# Reading a minibinder interface on a thioredoxin-like protein

The target is a thioredoxin-like fold domain-containing protein from Bacillota, and the sequence shown may be one domain of it. The binder is a helical minibinder of 75 residues. All structures here are models, and every effect on binding is predicted from them rather than measured.

Target: MNIKILGSQCAVSNYYQETVEKIAQSLNLTYTIEKIEDDEQLRRYAVYIGCLIGYCPGCNYVPRDSSADKYTPALVINGELKLHSCFPSDEIFIKLLSEYL

Starting binder: GSEEEARELIRQAREQIKKIEKSENPGFRRVMAKHLLEQYEKYFDEALEGVDNEDLDKARDEVIKELEKIIEEAQ

A model of the two together, with the target as the first chain:
């Protein structure tokens, strides 16, 4: 299965990727994973840069489009957008990734 | 530093702590609280340089203690 993590260069999206990979490994899934940070590639999924906790001191990312419906962090599996605008519990990640066993 | 700058940092930190505490993912809460603690300690030092205000010092200490509590409870 192909996994894409849509996110900015920040601690939130880095931990999101680590979480998804940890759970995929614990389920013994065969997968590829990549992080997508490029605005043009994000827009292919209608996803925009966002922030779950607001801006941090020293963060260079400011949300660019307040009218957008879908924000990072986001999860794409086999080209399908599965999650966006949230960092859910590990139980939700487990349920979602278990569909690919 | 200035009192105005320090007050803004405290306000921002309190808002971010509220958003972190709403998360149902303990790992997210721990990782984000650690990240903010590292950032705010630096920026508080800069904002409070040359500022003599006991209330702002107490508010900074409260923010730091709240972040440390989140890290400890989300272990």
């Amino acid at each position: 299965m192909n996994i894409k993590i849509l996110g900015s260069q920040c601690a939130v999206s880095n931990y999101y990727q680590e979480t998804v990979e940890k759970i995929a490994q614990s389920l013994n899934l065969t997968y590829t994973i990549e992080k997508i940070e490029d605005d043009e590639q994000l827009r292919r999924y209608a996803v925009y840069i966002g922030c779950l906790i607001g801006y941090c001191p020293g963060c260079n990312y400011v949300p660019r489009d307040s009218s957008a419906d879908k924000y990072t962090p986001a999860l794409v599996i086999n080209g399908e957008l599965k999650l966006h605008s949230c960092f859910p519990s590990d139980e939700i990640f487990i349920k979602l990734l278990s569909e690919y066993l | 530093g200035s009192e105005e700058e320090a007050r803004e940092l405290i306000r921002q930190a309190r808002e971010q702590i509220k958003k972190i505490e709403k998360s149902e993912n303990p790992g997210f809460r721990r990782v984000m609280a650690k990240h903010l603690l590292e950032q705010y300690e630096k920026y508080f030092d800069e904002a409070l340089e040359g500022v003599d205000n006991e209330d702002l010092d107490k508010a900074r200490d409260e923010v730091i203690k709240e972040l440390e509590k989140i890290i400890e409870e989300a272990q």

The starting design meets the target with two helices and the loop between them. On binder helix 1, Q12, Q16 and K19 lie along the target loop carrying I53 and Y55. N25, in the binder's connecting loop, reaches target residues F87 to D90. On binder helix 2, F28, V31, M32 and H35 cover a largely nonpolar surface formed by target A11, V12, Y15, L52, I53 and F87. Farther along, binder L36 touches target I53 and C56, and binder Y40 and Y43 rest on target P57.

Each variant is compared with the template, the best design so far. Substitutions always refer to the binder.

## 1. Q12→N/Y40→R

Binder Q12 packs against target Y55, and binder Y40 against target P57. Changing both is predicted to be harmless, with no real gain, so the template stays.

The shorter N12 still touches target Y55, as binder E15 and Q16 now do. R40 finds no lasting contact, and binder M32 leaves target I53. The added packing may offset these losses.

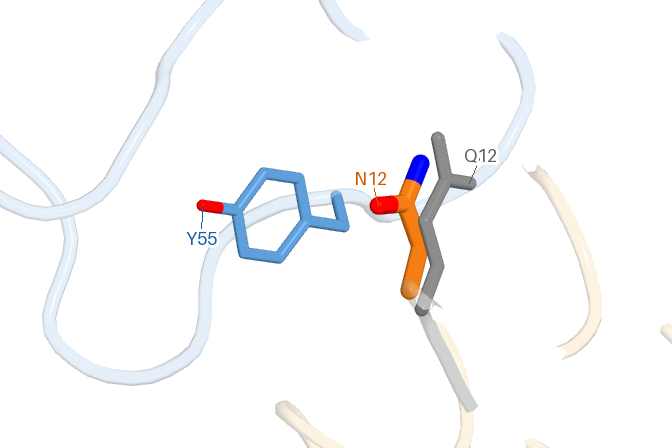
Q12→N beside target Y55, with the old side chain in gray, the new one in orange and target residues in blue. Each close-up shows one of several predicted models, with close polar atoms joined by dashes; a bond that most other predictions lack is treated as absent in the text.

## 2. Q16→W/E24→W

Binder Q16 hydrogen-bonds to the backbone of target Y55, while binder E24 only grazes target S89. This variant is predicted to be very harmful and is dropped.

No reliable bound arrangement emerges, so there are no new contacts to read. A bulky indole may fit poorly where a slim amide meets the target backbone, although W24 could also be responsible.

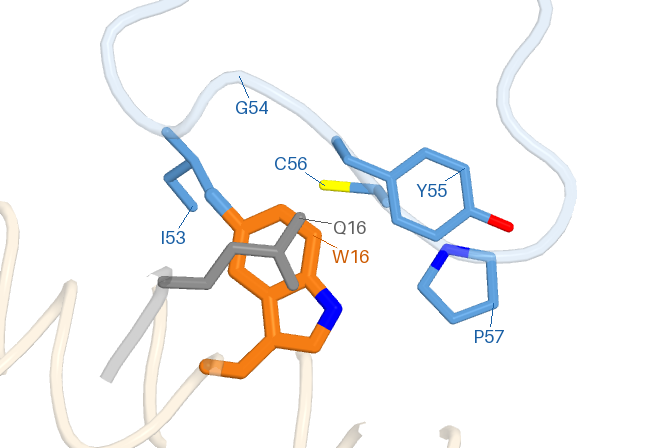
Q16→W with target residues I53 to P57.

## 3. R11→N/Y43→F

Binder R11 has no stable contact with the target, and binder Y43 lies on target P57. The predicted effect is harmless but brings no advantage, and the template is unchanged.

N11 also stays out of the interface. F43 packs on target P57 and G58, which suggests that the ring does the work and the tyrosine hydroxyl is dispensable.

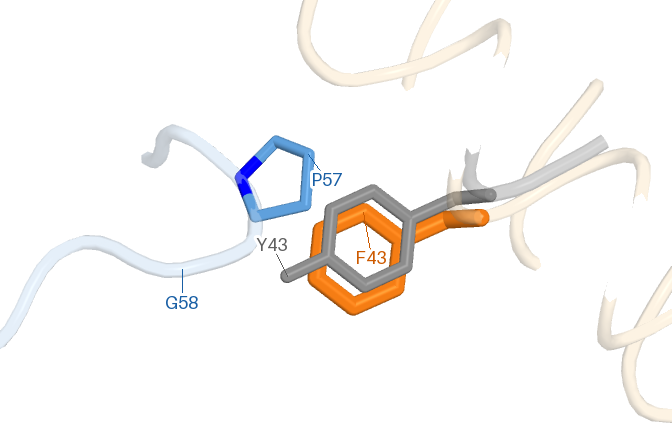
Y43→F next to target P57 and G58.

## 4. G27→D/Y40→W

Binder G27 just brushes target Y15, and binder Y40 sits against target P57. The pair is predicted to be harmful and is not kept.

W40 still packs on the proline, but D27 puts a negative charge near target D90. Binder N25 loses its hydrogen bond to D90 and its packing on target F87, and binder F28 leaves target V12. Repulsion between the aspartates is the likely cause, since the losses cluster at that end of the interface.

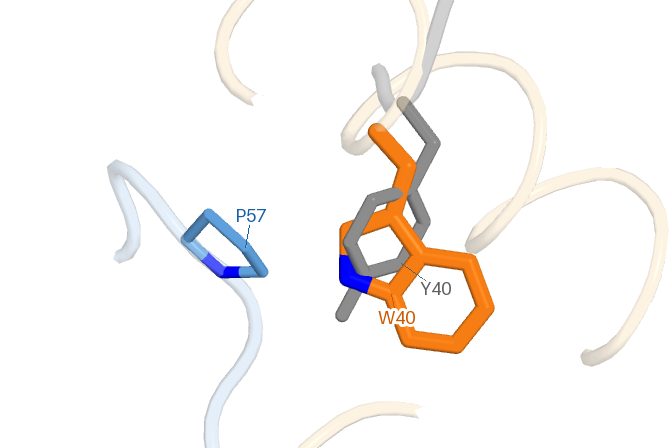
Y40→W beside target P57.

## 5. N25→D/V31→T

Binder N25 packs on target F87 and S89 and hydrogen-bonds to target D90 and the backbone of P88. Binder V31 rests on target Y15. Together the substitutions are predicted to be severely harmful, and the template stands.

The binder's placement becomes uncertain. Aspartate lacks asparagine's side-chain hydrogen-bond donor and would bring like charge toward target D90. Threonine also makes a nonpolar contact more polar, so both changes may contribute.

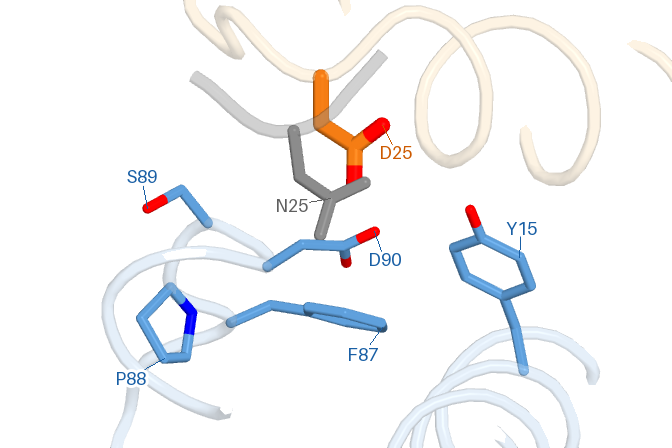
N25→D with target Y15 and F87 to D90.

## 6. G27→V/M32→W

Binder G27 is at the fringe of target Y15, while binder M32 packs on target A11, V12 and I53. The prediction is strongly harmful, so neither change is kept.

Again the model yields no dependable complex. Both substitutions add bulk where helix 2 approaches the target, and crowding at either site could keep it from settling.

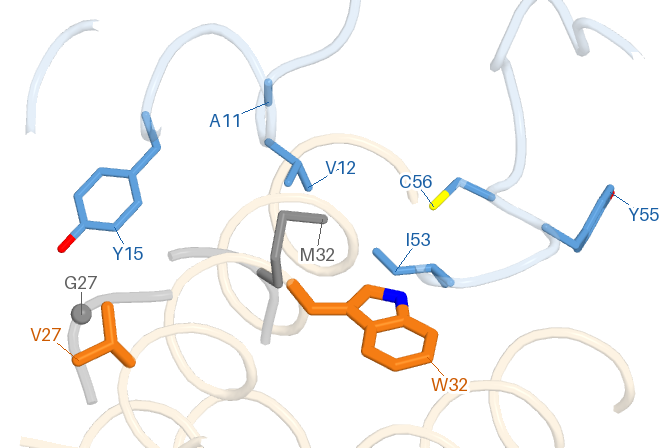
M32→W and G27→V with target A11, V12, Y15 and I53.

## 7. Q16→N/E73→A

Binder Q16 bonds to the backbone of target Y55, whereas E73, on binder helix 3, has no persistent target contact. This pair is predicted to be helpful and becomes the template.

N16 packs on target I53, and binder K19 gains a hydrogen bond to the I53 backbone, though binder H35 leaves target A11. The shorter amide may let helix 1 sit better against the target loop. A73 remains out of contact, but an indirect contribution cannot be excluded.

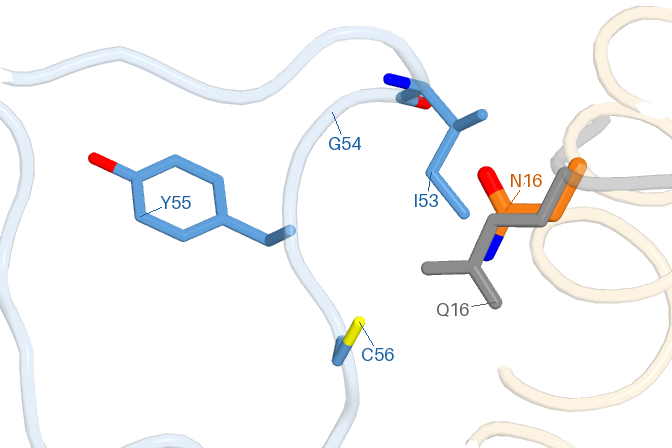
Q16→N alongside target residues I53 to C56.

## 8. S23→G/Y43→H

Binder S23 makes only glancing contact with target F87. In the current template, binder Y43 covers target P57 and G58. The variant is predicted to be helpful, and both substitutions carry forward.

G23 has no regular target contact, and H43 keeps a ring on target P57. The contacts do not explain the gain. Glycine may ease the turn between the helices, or the smaller ring may fit better.

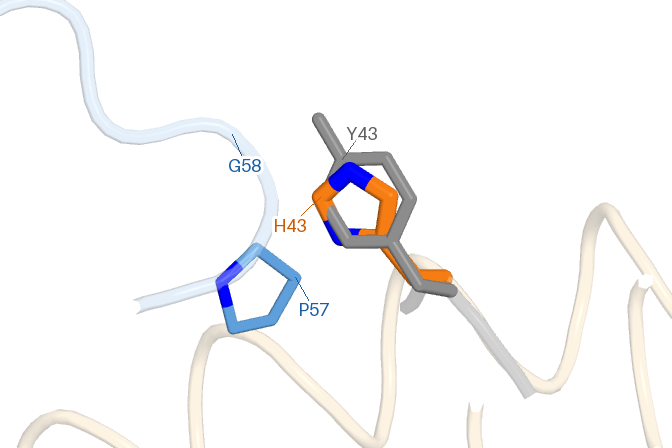
Y43→H near target P57 and G58.

## 9. L9→W/H35→V

Binder L9 lightly touches target P57, and binder H35 lightly touches target C56. Replacing them is predicted to be highly harmful, and the template is retained.

Yet W9 packs on target P57, and V35 on target A11, Y15 and I53, so lost contact is not the explanation. Tryptophan might crowd the binder's own helices, and β-branched valine is a relatively poor helix former. More contact does not necessarily mean a better design.

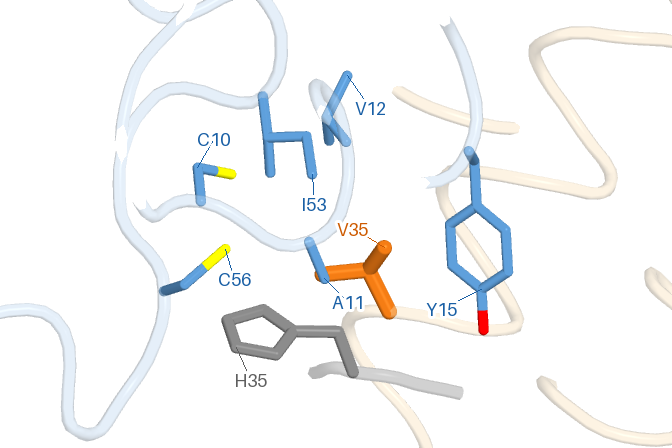
H35→V with target A11, Y15, I53 and C56.

## 10. M32→A/Y40→W

Binder M32 now packs on target V12 and I53, and binder Y40 on target P57. The combination is predicted to be helpful and forms the new template.

A32 only skims target V12 and I53, while W40 stays on P57. Binder L9 now packs on target P57 and binder I20 on target I53. Binder N16 trades packing on I53 for a hydrogen bond to its backbone, while binder K19 loses its own bond there and binder L36 leaves I53.

Removing methionine plausibly makes room for helix 1 to close in. W40 also appears in variant 4, with the opposite outcome, so its own contribution remains unclear.

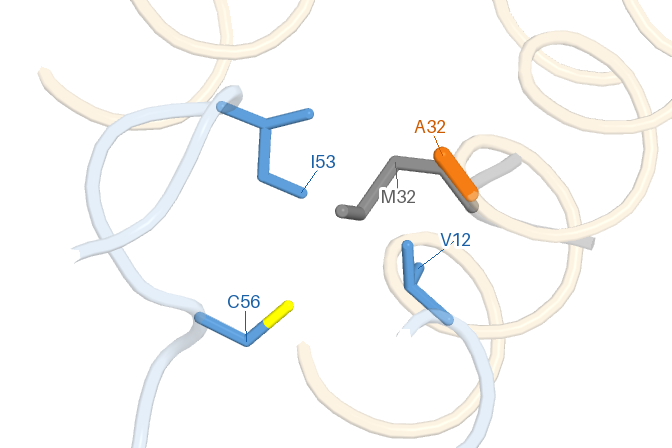
M32→A facing target V12, I53 and C56.

## 11. Q12→F/N16→F

In this template, binder Q12 hydrogen-bonds to the backbone of target Y55, and binder N16 to the backbones of target I53 and Y55. The double change is predicted to be very harmful and is discarded.

F12 has no sustained contact, while F16 lies across target I53 to C56. Phenylalanine side chains cannot replace the amides' hydrogen bonds, and F16 may cover polar backbone groups without giving them a partner.

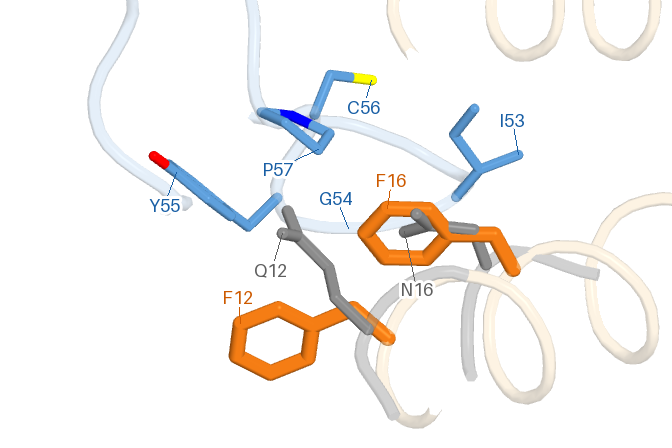
N16→F and Q12→F along target residues I53 to P57.

## 12. K19→R/R30→K

Binder K19 packs on target L52 and I53, and binder R30 grazes target Y15. Although both charges are preserved, the swap is predicted to be harmful, so the template stays.

R19 packs on target I53 and G54 rather than L52, and K30 has no settled contact. Lysine's aliphatic stem may suit this nonpolar patch better, though the change at position 30 could matter too.

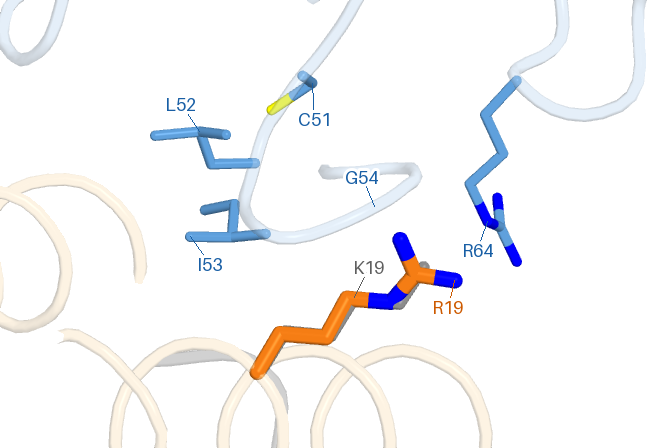
K19→R beside target L52, I53 and G54.

## 13. Q12→I/A32→G

Binder Q12 bonds to the backbone of target Y55, and binder A32 sits lightly against target V12 and I53. The predicted result is severely harmful, and the variant is set aside.

I12 packs on target Y55 without the hydrogen bond, and G32 barely reaches target V12 and Y15. Binder N16 gains packing on target I53, while binder N25 loses packing on target P88. The missing bond may be costly, and glycine probably weakens helix 2.

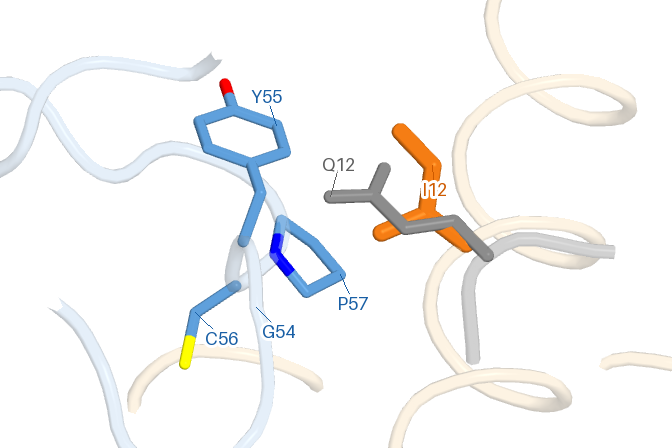
Q12→I next to target residues G54 to P57.

## 14. N16→V/H43→I

Binder N16 bonds to the backbones of target I53 and Y55, while binder H43 lies on target P57 and G58. These substitutions are predicted to be strongly harmful and are not adopted.

V16 merely packs on target I53, and I43 retains only P57. Binder K19 and I20 both leave target I53, and binder N25 loses packing on target P88. The amide's hydrogen bonds probably help hold helix 1 in place, although losing the ring at position 43 may add to the cost.

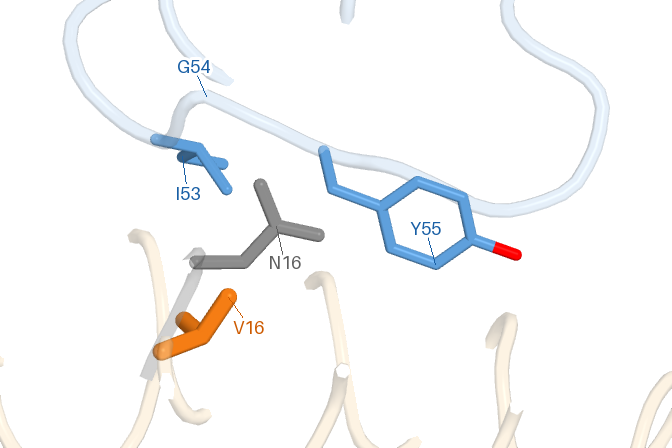
N16→V with target I53, G54 and Y55.

## 15. R30→M/A32→L

Binder R30 brushes target Y15, and binder A32 brushes target V12 and I53. The variant is predicted to be highly harmful, leaving the template in place.

M30 makes no steady contact. L32 packs on target V12 and I53, and binder Q39 reaches target P57. However, binder L9 leaves P57, binder I20 leaves I53, and binder N16 reverts from bonding with the I53 backbone to packing. This undoes the contacts gained in variant 10, supporting the inference that bulk at position 32 holds helix 1 away.

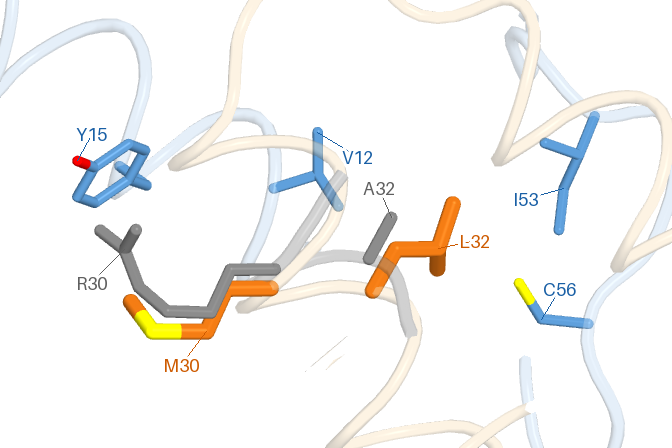
A32→L and R30→M with target V12, Y15, I53 and C56.

## 16. I20→V/E24→Q

Binder I20 packs on target I53, and binder E24 has no consistent target contact. The pair is predicted to be harmful and is not carried forward.

V20 still touches target I53, and Q24 grazes target S89. Binder L36 gains target I53 and binder Q39 gains target G58, but binder L9 leaves target P57. The shorter valine may shift how the helices sit, though these mixed changes give no clear explanation.

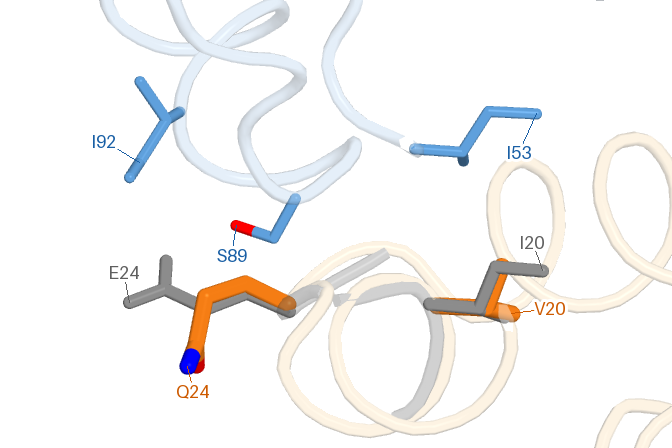
I20→V and E24→Q near target I53 and S89.

## The best design and what the target favors

The best design is variant 10, which carries Q16→N/S23→G/M32→A/Y40→W/Y43→H/E73→A. It is predicted to be a large improvement on the start, and its interface is modelled with confidence.

Final binder: GSEEEARELIRQARENIKKIEKGENPGFRRVAAKHLLEQWEKHFDEALEGVDNEDLDKARDEVIKELEKIIEAAQ

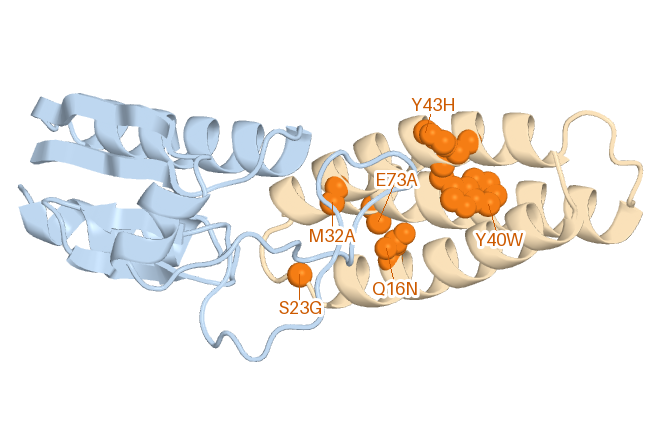
The whole final complex, with the target in pale blue, the binder in pale orange and side chains that differ from the start as orange spheres.

Because the substitutions come in pairs, preferences at single positions remain inferences. The predictions favor amides against the target's exposed loop backbone, with binder Q12 bonding to Y55 and binder N16 to I53 and Y55. Binder N25 plays a similar role at target P88 and D90.

Around target I53, they favor nonpolar packing from binder I20, F28 and the stem of K19, with binder V31 on target A11 and Y15. Binder position 32 appears best as alanine, which leaves room while supporting the helix. At target P57, binder L9 and the rings of W40 and H43 complete the interface, although position 40 tolerates arginine in the starting design.

The predictions argue against hydrophobic replacements for the amides at binder positions 12 and 16, bulk or glycine at position 32, and aspartate at position 25 or 27, close to target D90.